A phenylalanine flanked by charged residues sits in a loop of this target, a BrnT family toxin from Cyanophyceae. The binder is an antibody Fv, and each mutant is made from the best design so far, the incumbent, and compared with it. All structures and outcomes here are computed, not measured.

Target: MARSRFYLDRLKSTSNVHFPIEMKYQWDNNKATGNLRKHGIDFADAVSIFKDDLAITIFDERFEEERYVTIGIDALGRVLVVVYTVRGDEIRLISARKATRKEQQQYQEG

Starting binder: VH: QVQLVQSGGGLVKPGGSLRLSCAASGFTSSGGLSSWIRQAPGKGLEWVSDISGRSGSTEYADFVKGRLTISRDNVKNSMYLHMNSLRVEDTAVYYCARIYEDYLVWGQGTLVTVSA VL: EIVMTQSPGTLSLSPGETATLSCRASQMDINELLAWYQQRRGQAPRLLIYGTSTRATDTPDRFRGSGSGTDFILTISRLEPEDFAVYYCQYLSLGGITFGQGTKLEIK

Folding the sequences together gives this model.
């Protein structure tokens, strides 16, 4: 893996990951408040992205607890980028934002 | 609480070798990415190398050219920078660092001086 | 590779003023894990801000980080004499760890 590659190029080479339908969702309330202020995305709304069968997921092993990044469409029709961890049947959200134009193009082309 | 403690620096002649050591304590997992970063006198911070705590995968800056090698020992909770064919321009303070939460935890720094 | 570009290279101000330091990434990253460090002469770098806007434990309130995407700002209000130092930004991206070249904040 080249250190200097664009992460959009990395998305094209990453396998999709699928989670069980009955996942539970959690988050830190301070992070959720900050995320809403910074990005305008409520974590409670963002979890609908995990129903998107066409979502793209990247795995990041560099943290003490492994992180996942999913790009997908929410129930409101927005393409979001959501960063989270997984513990058993629980998904813990870290951040959520709208995808950039380039990220939207990559999601649509995938 | 979490801490990185460095050792192994010193004075060496061009063409020489050194091994820098970095011992970790207080971390609950060996999974975080570990790095070496250096700063030459009067210069900025420069990334040198990474090693993954999980896969052991390594990455190096282009200027390394196979002269510096990163390694780890998960039993001793330590990582190393093996330095060979040292040049005067390798003179710097070398820091070890490790990803913890959303930031890097740094060691105290070790001076390496390469001079005739 | 991601290149971090800091501006200005040198900023000359008086105590009591407000400093605005800029850091731009050459390409966007998913996590926005941007950190700011202060380095006083003869000392190791000190973490001030991580995650773009979260102050590290001993960082005074007058230090504020902001930004998103590729453009990040460190604002230092009510400058104190000890704030005149070199500041580095550092990006933790999927492509790795990258440092800006530094901004020297010097007393006018």
């Amino acid at each position: 893996m080249a250190r200097s590659r664009f992460y959009l190029d990395r998305l094209k080479s990453t396998s999709n990951v699928h989670f069980p339908i009955e996942m539970k969702y959690q988050w830190d309330n301070n992070k959720a408040t900050g995320n809403l202020r910074k990005h305008g995305i409520d974590f409670a709304d963002a979890v609908s992205i995990f129903k998107d069968d066409l979502a793209i997921t990247i795995f990041d092993e560099r943290f003490e607890e492994e992180r996942y990044v999913t790009i997908g469409i929410d129930a409101l029709g927005r393409v979001l980028v959501v960063v989270y961890t997984v513990r058993g049947d629980e998904i813990r959200l870290i951040s959520a934002r709208k995808a950039t134009r380039k990220e939207q193009q990559q999601y649509q082309e995938g | 609480q979490v801490q990185l403690v460095q050792s192994g620096g010193g004075l060496v002649k061009p063409g020489g070798s050194l091994r820098l050591s970095c011992a970790a304590s207080g971390f609950t997992s060996s999974g975080g990415l570990s790095s070496w970063i250096r700063q030459a006198p009067g210069k900025g911070l420069e990334w040198v190398s990474d090693i993954s705590g999980r896969s052991g995968s390594t990455e190096y800056a282009d200027f390394v050219k196979g002269r510096l090698t990163i390694s780890r020992d998960n039993v001793k909770n330590s990582m190393y920078l093996h330095m060979n064919s040292l040049r005067v321009e390798d003179t710097a303070v070398y820091y070890c660092a490790r990803i913890y939460e959303d930031y890097l935890v740094w060691g105290q720094g070790t001076l390496v001086t390469v001079s005739a | 590779e991601i290149v971090m570009t800091q501006s200005p290279g040198t900023l000359s101000l008086s105590p009591g003023e407000t400093a605005t330091l800029s850091c731009r990434a050459s390409q966007m990253d998913i996590n926005e894990l941007l950190a700011w460090y202060q380095q006083r002469r003869g000392q190791a770098p000190r973490l001030l801000i991580y995650g773009t806007s979260t102050r590290a434990t001993d960082t005074p309130d007058r230090f504020r980080g902001s930004g998103s995407g590729t453009d990040f700002i460190l604002t230092i209000s009510r400058l104190e004499p000890e704030d005149f130092a070199v500041y580095y930004c550092q990006y933790l991206s999927l492509g790795g760890i990258t440092f800006g070249q530094g901004t020297k904040l010097e007393i006018k």

Numbering runs sequentially along each chain, not by an antibody scheme. Binder residues are marked heavy or light; unmarked residues are the target's.

The first mutation is D to N at heavy position 50, in CDR-H2, where the aspartate makes no lasting target contact. Where this swap is made, predicted affinity is preserved. The asparagine makes none either, so the charge seems to matter little, and the starting design stays.

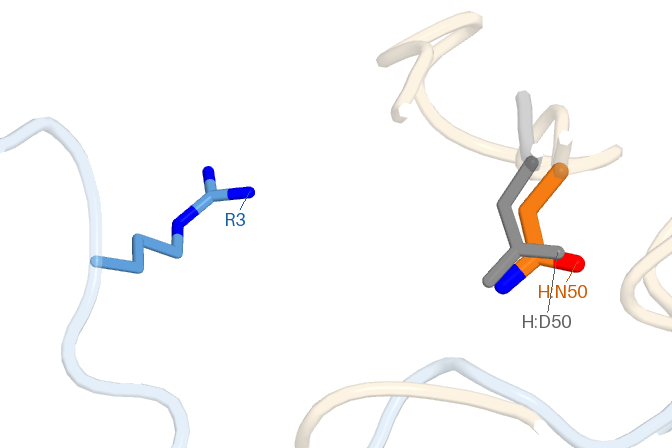
Heavy D to N at position 50 with R3; close-ups show the old side chain in gray, the new in orange and target residues in blue. Only one of the repeated predictions is pictured each time, with dashes for its possible hydrogen bonds; the description keeps to bonds found in a majority of the models.

Next come G to S at heavy position 32 (CDR-H1) and I to F at light position 30 (CDR-L1). The glycine grazes R62, F63 and E64; the isoleucine rests on Y7, V69 and V81. Taken together, they are predicted to favor binding, and both enter the incumbent. Heavy S32 meets F63 and E64, while light F30 trades Y7 for I58 and I71, spreading over the target's hydrophobic strands. Either could explain the gain.

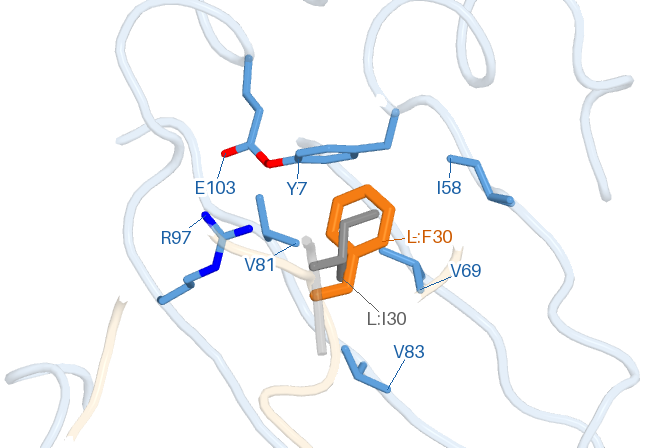
Light I to F at position 30, with Y7, I58, V69 and V81.

Let's talk about Y to N at heavy position 100, in CDR-H3, where the ring lies against E64. It leaves predicted binding about the same and is not kept. The asparagine only brushes E64, but a new backbone hydrogen bond between heavy E101 and E64 may compensate.

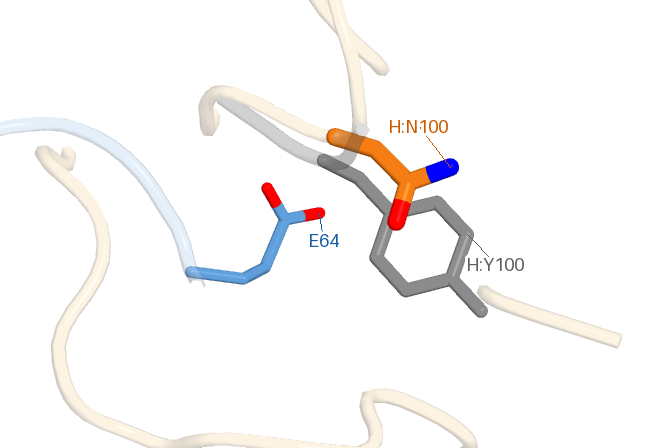
Heavy Y to N at position 100, with E64.

The L to V mutant at light position 92 shortens a CDR-L3 side chain that presses on F63. It is predicted to bind worse and is dropped. The valine only skims R62, apparently too short to reach F63. Light N31 picks up F63, but heavy I99 loses R62.

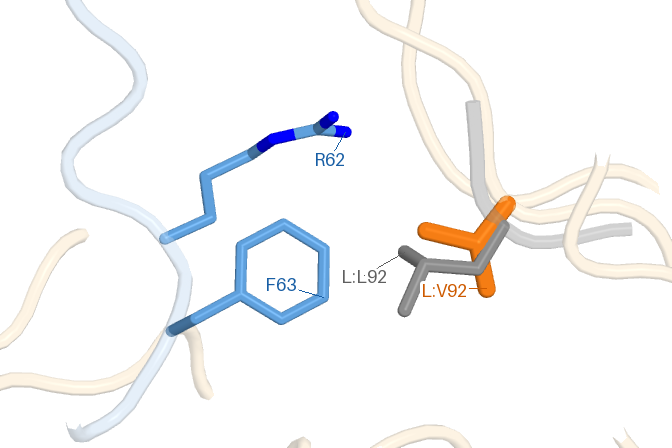
Light L to V at position 92, with R62 and F63.

Y to Q at heavy position 100 again replaces the ring against E64. Relative to the incumbent, which stays, computed affinity is maintained. Glutamine behaves like asparagine, grazing E64 while heavy E101 gains the same hydrogen bond, so the ring looks dispensable. A salt bridge from heavy D102 to K31 disappears without evident cost.

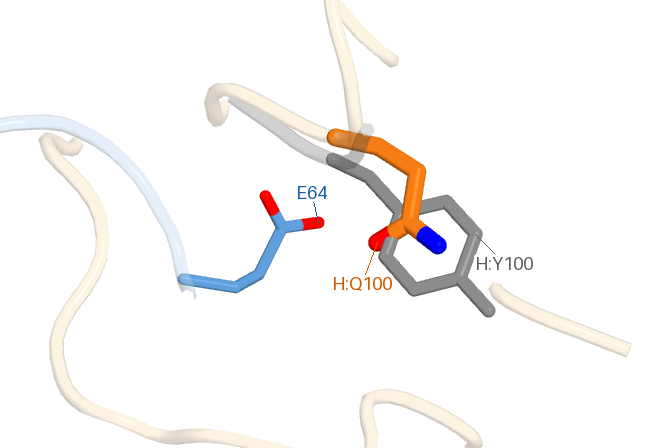
Heavy Y to Q at position 100, with E64.

F to V at light position 30 removes the ring covering I58, V69, I71 and V81. Where valine stands in, modelled affinity holds, and the incumbent keeps phenylalanine. Valine touches Y7, V69 and V81, as isoleucine does, and binder contacts with K31 and K38 lapse. A small hydrophobe seems sufficient, hinting that heavy S32 contributes to the earlier gain.

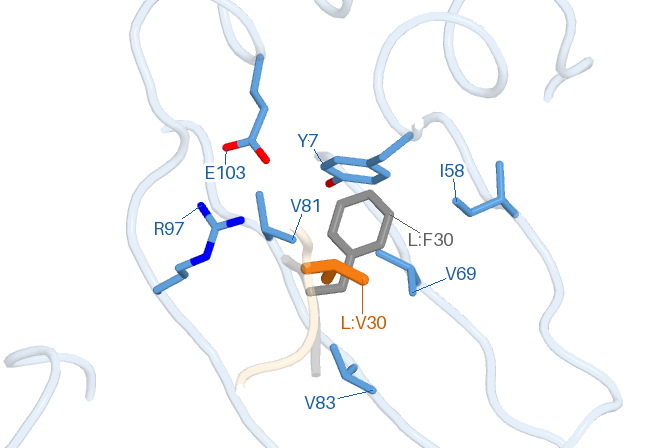
Light F to V at position 30, with Y7, I58, V69 and V81.

I to M at heavy position 99 (CDR-H3) comes with G to V at light position 96 (CDR-L3). The isoleucine leans on R62 and F63; the glycine skims R3 and R62. Taken as a pair, they appear to disfavor binding in the prediction and are discarded. Methionine keeps only F63, light L92 takes up R62, and valine grazes R10. A looser fit at heavy 99 or lost glycine flexibility could be responsible.

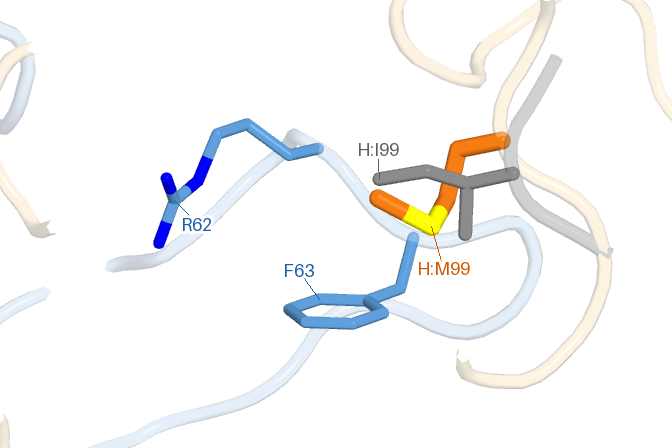
Heavy I to M at position 99, with R62 and F63.

Consider F to L at light position 30 with G to T at light position 96, replacing the ring on the strands and that same glycine. The pair hurts predicted binding and is set aside. Leucine touches Y7 and V69, with a backbone hydrogen bond to R97; threonine meets R3; heavy R54 loses its packing against E61. Both mutants lacking this glycine fare worse, which casts suspicion on its replacement without isolating it.

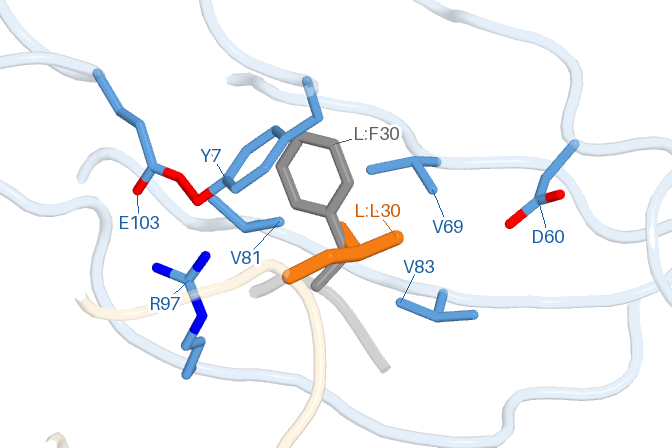
Light F to L at position 30, with Y7, V69, V81 and R97.

The G to W mutant at light position 95 enlarges a CDR-L3 residue in faint contact with R3, S4 and R10. The prediction is no gain, no loss, so the incumbent stands. Tryptophan lies against S4 and forms a backbone hydrogen bond with R3. This edge of the site seems to accept bulk without rewarding it.

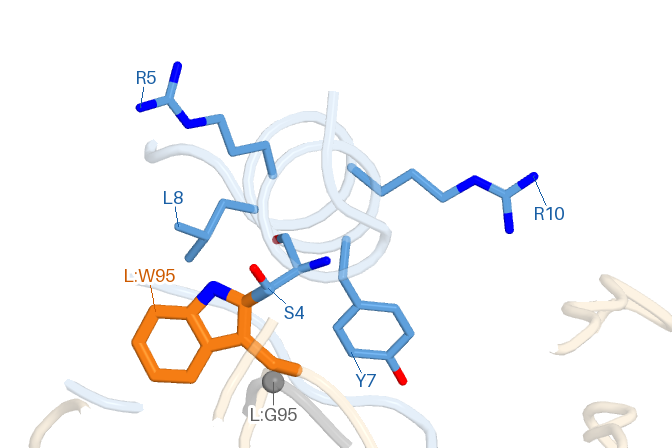
Light G to W at position 95, with S4, Y7 and R10.

N to Y at light position 31 changes a CDR-L1 residue hovering near D60, R62, F63, R67 and V83. Predicted affinity increases, and this mutant becomes the incumbent. Tyrosine packs against D60, F63, V69 and V83 and hydrogen bonds to D60. A ring with a polar tip plausibly suits a hydrophobic hollow edged by a carboxylate.

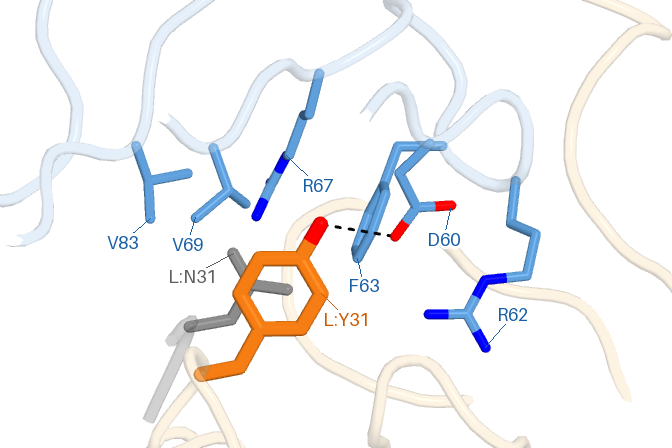
Light N to Y at position 31, with D60, F63, V69 and V83.

F to Y at light position 30 accompanies L to I at light position 94, in CDR-L3. The phenylalanine now touches E103 and R97 besides its hydrophobic patch; the leucine rests on I58 and D60. Where both are made, computed affinity climbs, and both are carried forward. Tyrosine keeps the packing and adds a hydrogen bond to Q106, while isoleucine makes only glancing contacts. The hydroxyl is a tempting explanation, but neither mutation is tested alone.

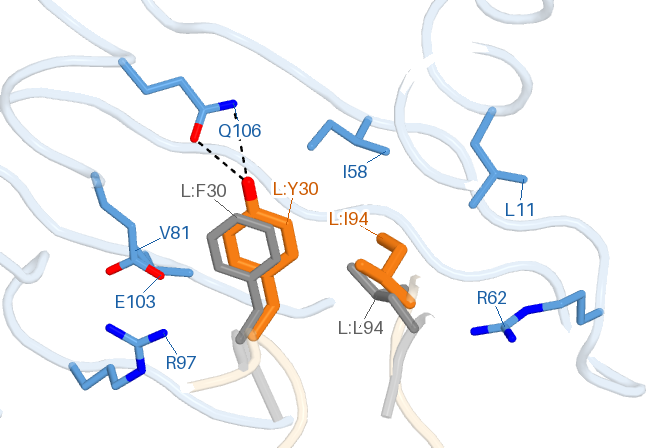
Light F to Y at position 30 and L to I at position 94, with I58, V81, E103 and Q106.

S to N at heavy position 57 (CDR-H2) joins D to Y at heavy position 102 (CDR-H3). The serine grazes E61; the aspartate forms a salt bridge with R67. Taken together, they are predicted to disfavor binding strongly and are rejected. Asparagine still grazes E61, whereas tyrosine lies against R67 and hydrogen bonds to K31. Losing the charge pair is the likelier cause.

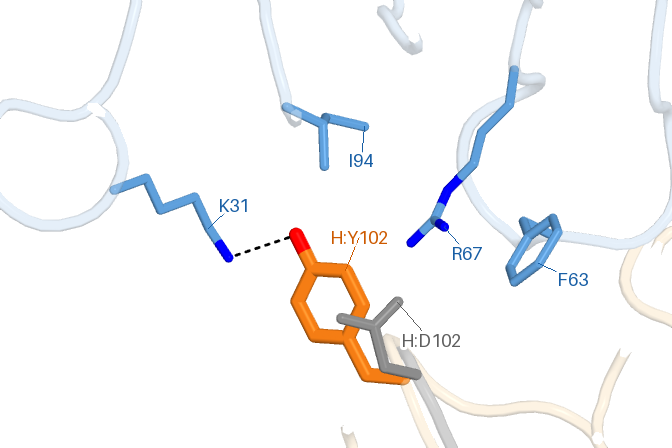
Heavy D to Y at position 102, with K31, F63 and R67.

Let's turn to M to K at light position 28 (CDR-L1) with I to Q at light position 94. The methionine rests on R97 and T100; the isoleucine brushes Y7, L11, I58 and their neighbors. The pair hurts modelled binding and is not kept. Lysine retains the packing but brings positive charge close to R97, and glutamine settles against Y7. Repulsion, or a polar group in hydrophobic surroundings, may be the cost.

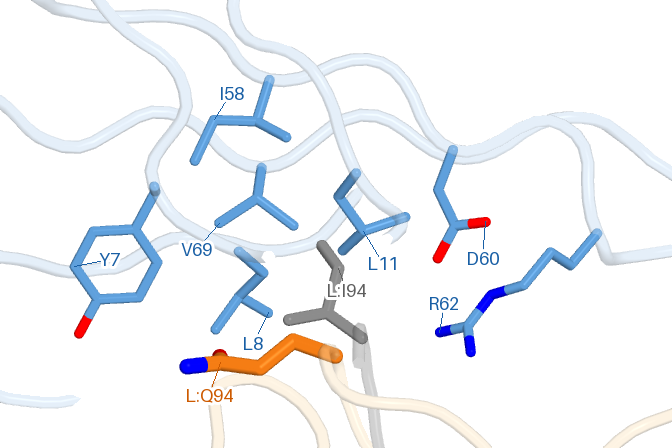
Light I to Q at position 94, with Y7, L11 and I58.

Another mutant has Q to H at light position 27 (CDR-L1) and Y to D at light position 30. The glutamine hydrogen bonds to K102; the tyrosine covers the strands and reaches Q106. This one is dropped, with far worse predicted binding. Histidine makes no stable contact. Aspartate pairs with R97 but sits near the like charge of E103 and gives up I58, I71 and Q106. A carboxylate probably suits this hydrophobic patch poorly, though the lost K102 bond may also count.

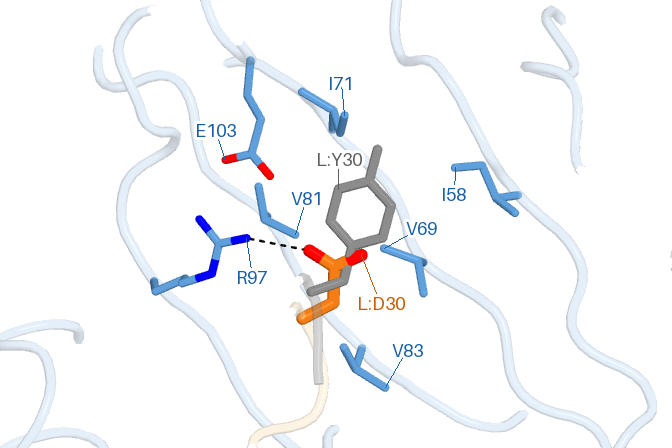
Light Y to D at position 30, with V69, V81, R97 and E103.

Y to L at light position 31 replaces the ring that bonds to D60 and touches F63, V69 and V83. Computed affinity decreases, so tyrosine stays. Leucine keeps F63 and V83 but loses D60 and V69, suggesting that hydrophobicity alone cannot match tyrosine's reach and hydroxyl.

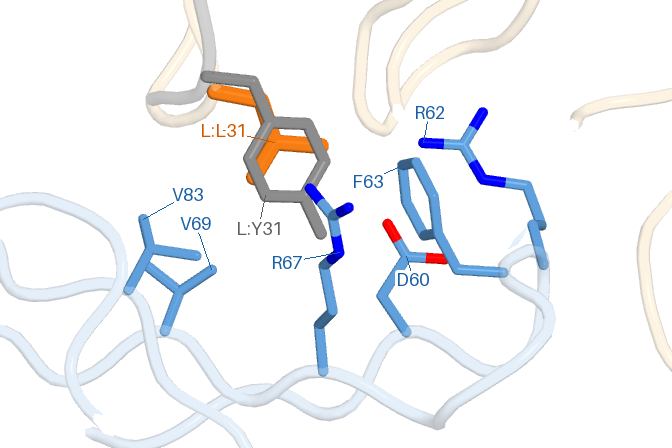
Light Y to L at position 31, with D60, F63, V69 and V83.

R to N at heavy position 54 (CDR-H2) comes with Y to S at light position 31, the same tyrosine. The arginine hydrogen bonds to the backbone of E61, F63 and E64 and forms a salt bridge with E66. Where both are made, predicted affinity falls steeply, and the incumbent stands. Asparagine manages only a hydrogen bond to E66, serine skims R62, and the binder shifts, with light L92 leaving F63. Both short replacements probably give up anchors, in unknown shares.

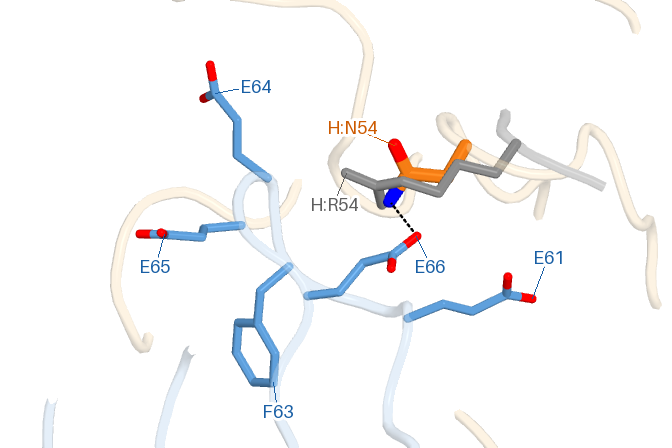
Heavy R to N at position 54, with E61, F63, E64 and E66.

F to Y at heavy position 27 adds a hydroxyl to a CDR-H1 ring that grazes E64. Taken on its own, it appears binding-neutral in the prediction and is not adopted. Tyrosine moves against E64 and heavy S29 gains a backbone hydrogen bond there, but heavy Y100 lets go, so the changes may cancel.

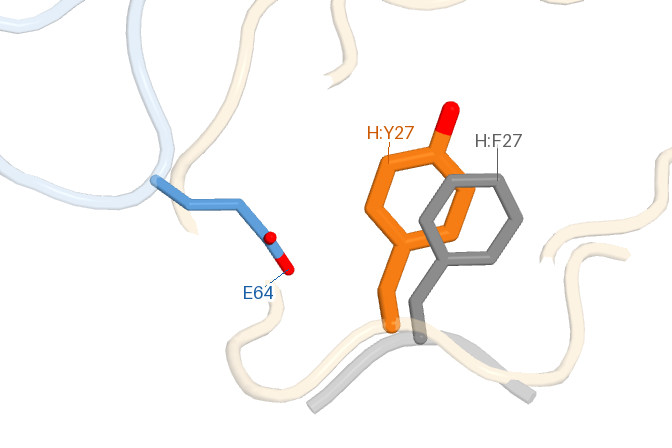
Heavy F to Y at position 27, with E64.

The best design carries heavy S32 and light Y30, Y31 and I94. It is predicted to bind far better than the start, with a confidently modelled interface.

Final binder: VH: QVQLVQSGGGLVKPGGSLRLSCAASGFTSSGSLSSWIRQAPGKGLEWVSDISGRSGSTEYADFVKGRLTISRDNVKNSMYLHMNSLRVEDTAVYYCARIYEDYLVWGQGTLVTVSA VL: EIVMTQSPGTLSLSPGETATLSCRASQMDYYELLAWYQQRRGQAPRLLIYGTSTRATDTPDRFRGSGSGTDFILTISRLEPEDFAVYYCQYLSIGGITFGQGTKLEIK

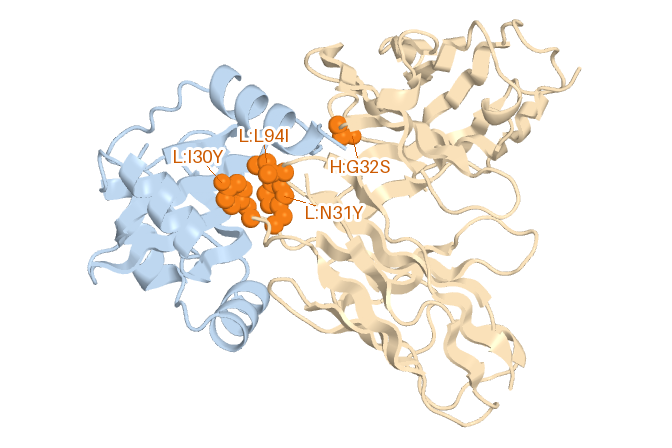
The final complex, with the target pale blue, the binder pale orange and side chains that differ from the start as orange spheres.

The predictions favor a binder that grips the loop around F63 and covers the neighboring strands. The clearest preferences, each isolated by a single mutation, are tyrosine at light 31, reaching both F63 and D60, and leucine over valine at light 92. Light 30 suits an uncharged side chain with a hydrophobic body, with tyrosine also reaching Q106. Paired mutations support, less firmly, serine at heavy 32, arginine at heavy 54 for the acidic loop, aspartate at heavy 102 for R67, isoleucine at heavy 99 and light 94, and glycine at light 96. Heavy 27, 50 and 100 and light 95 tolerate the changes tried without predicted gain. The predictions counsel against shortening the side chains around F63 and, more tentatively, against positive charge beside R97, a carboxylate on the hydrophobic strands, or breaking the salt bridges to E66 and R67.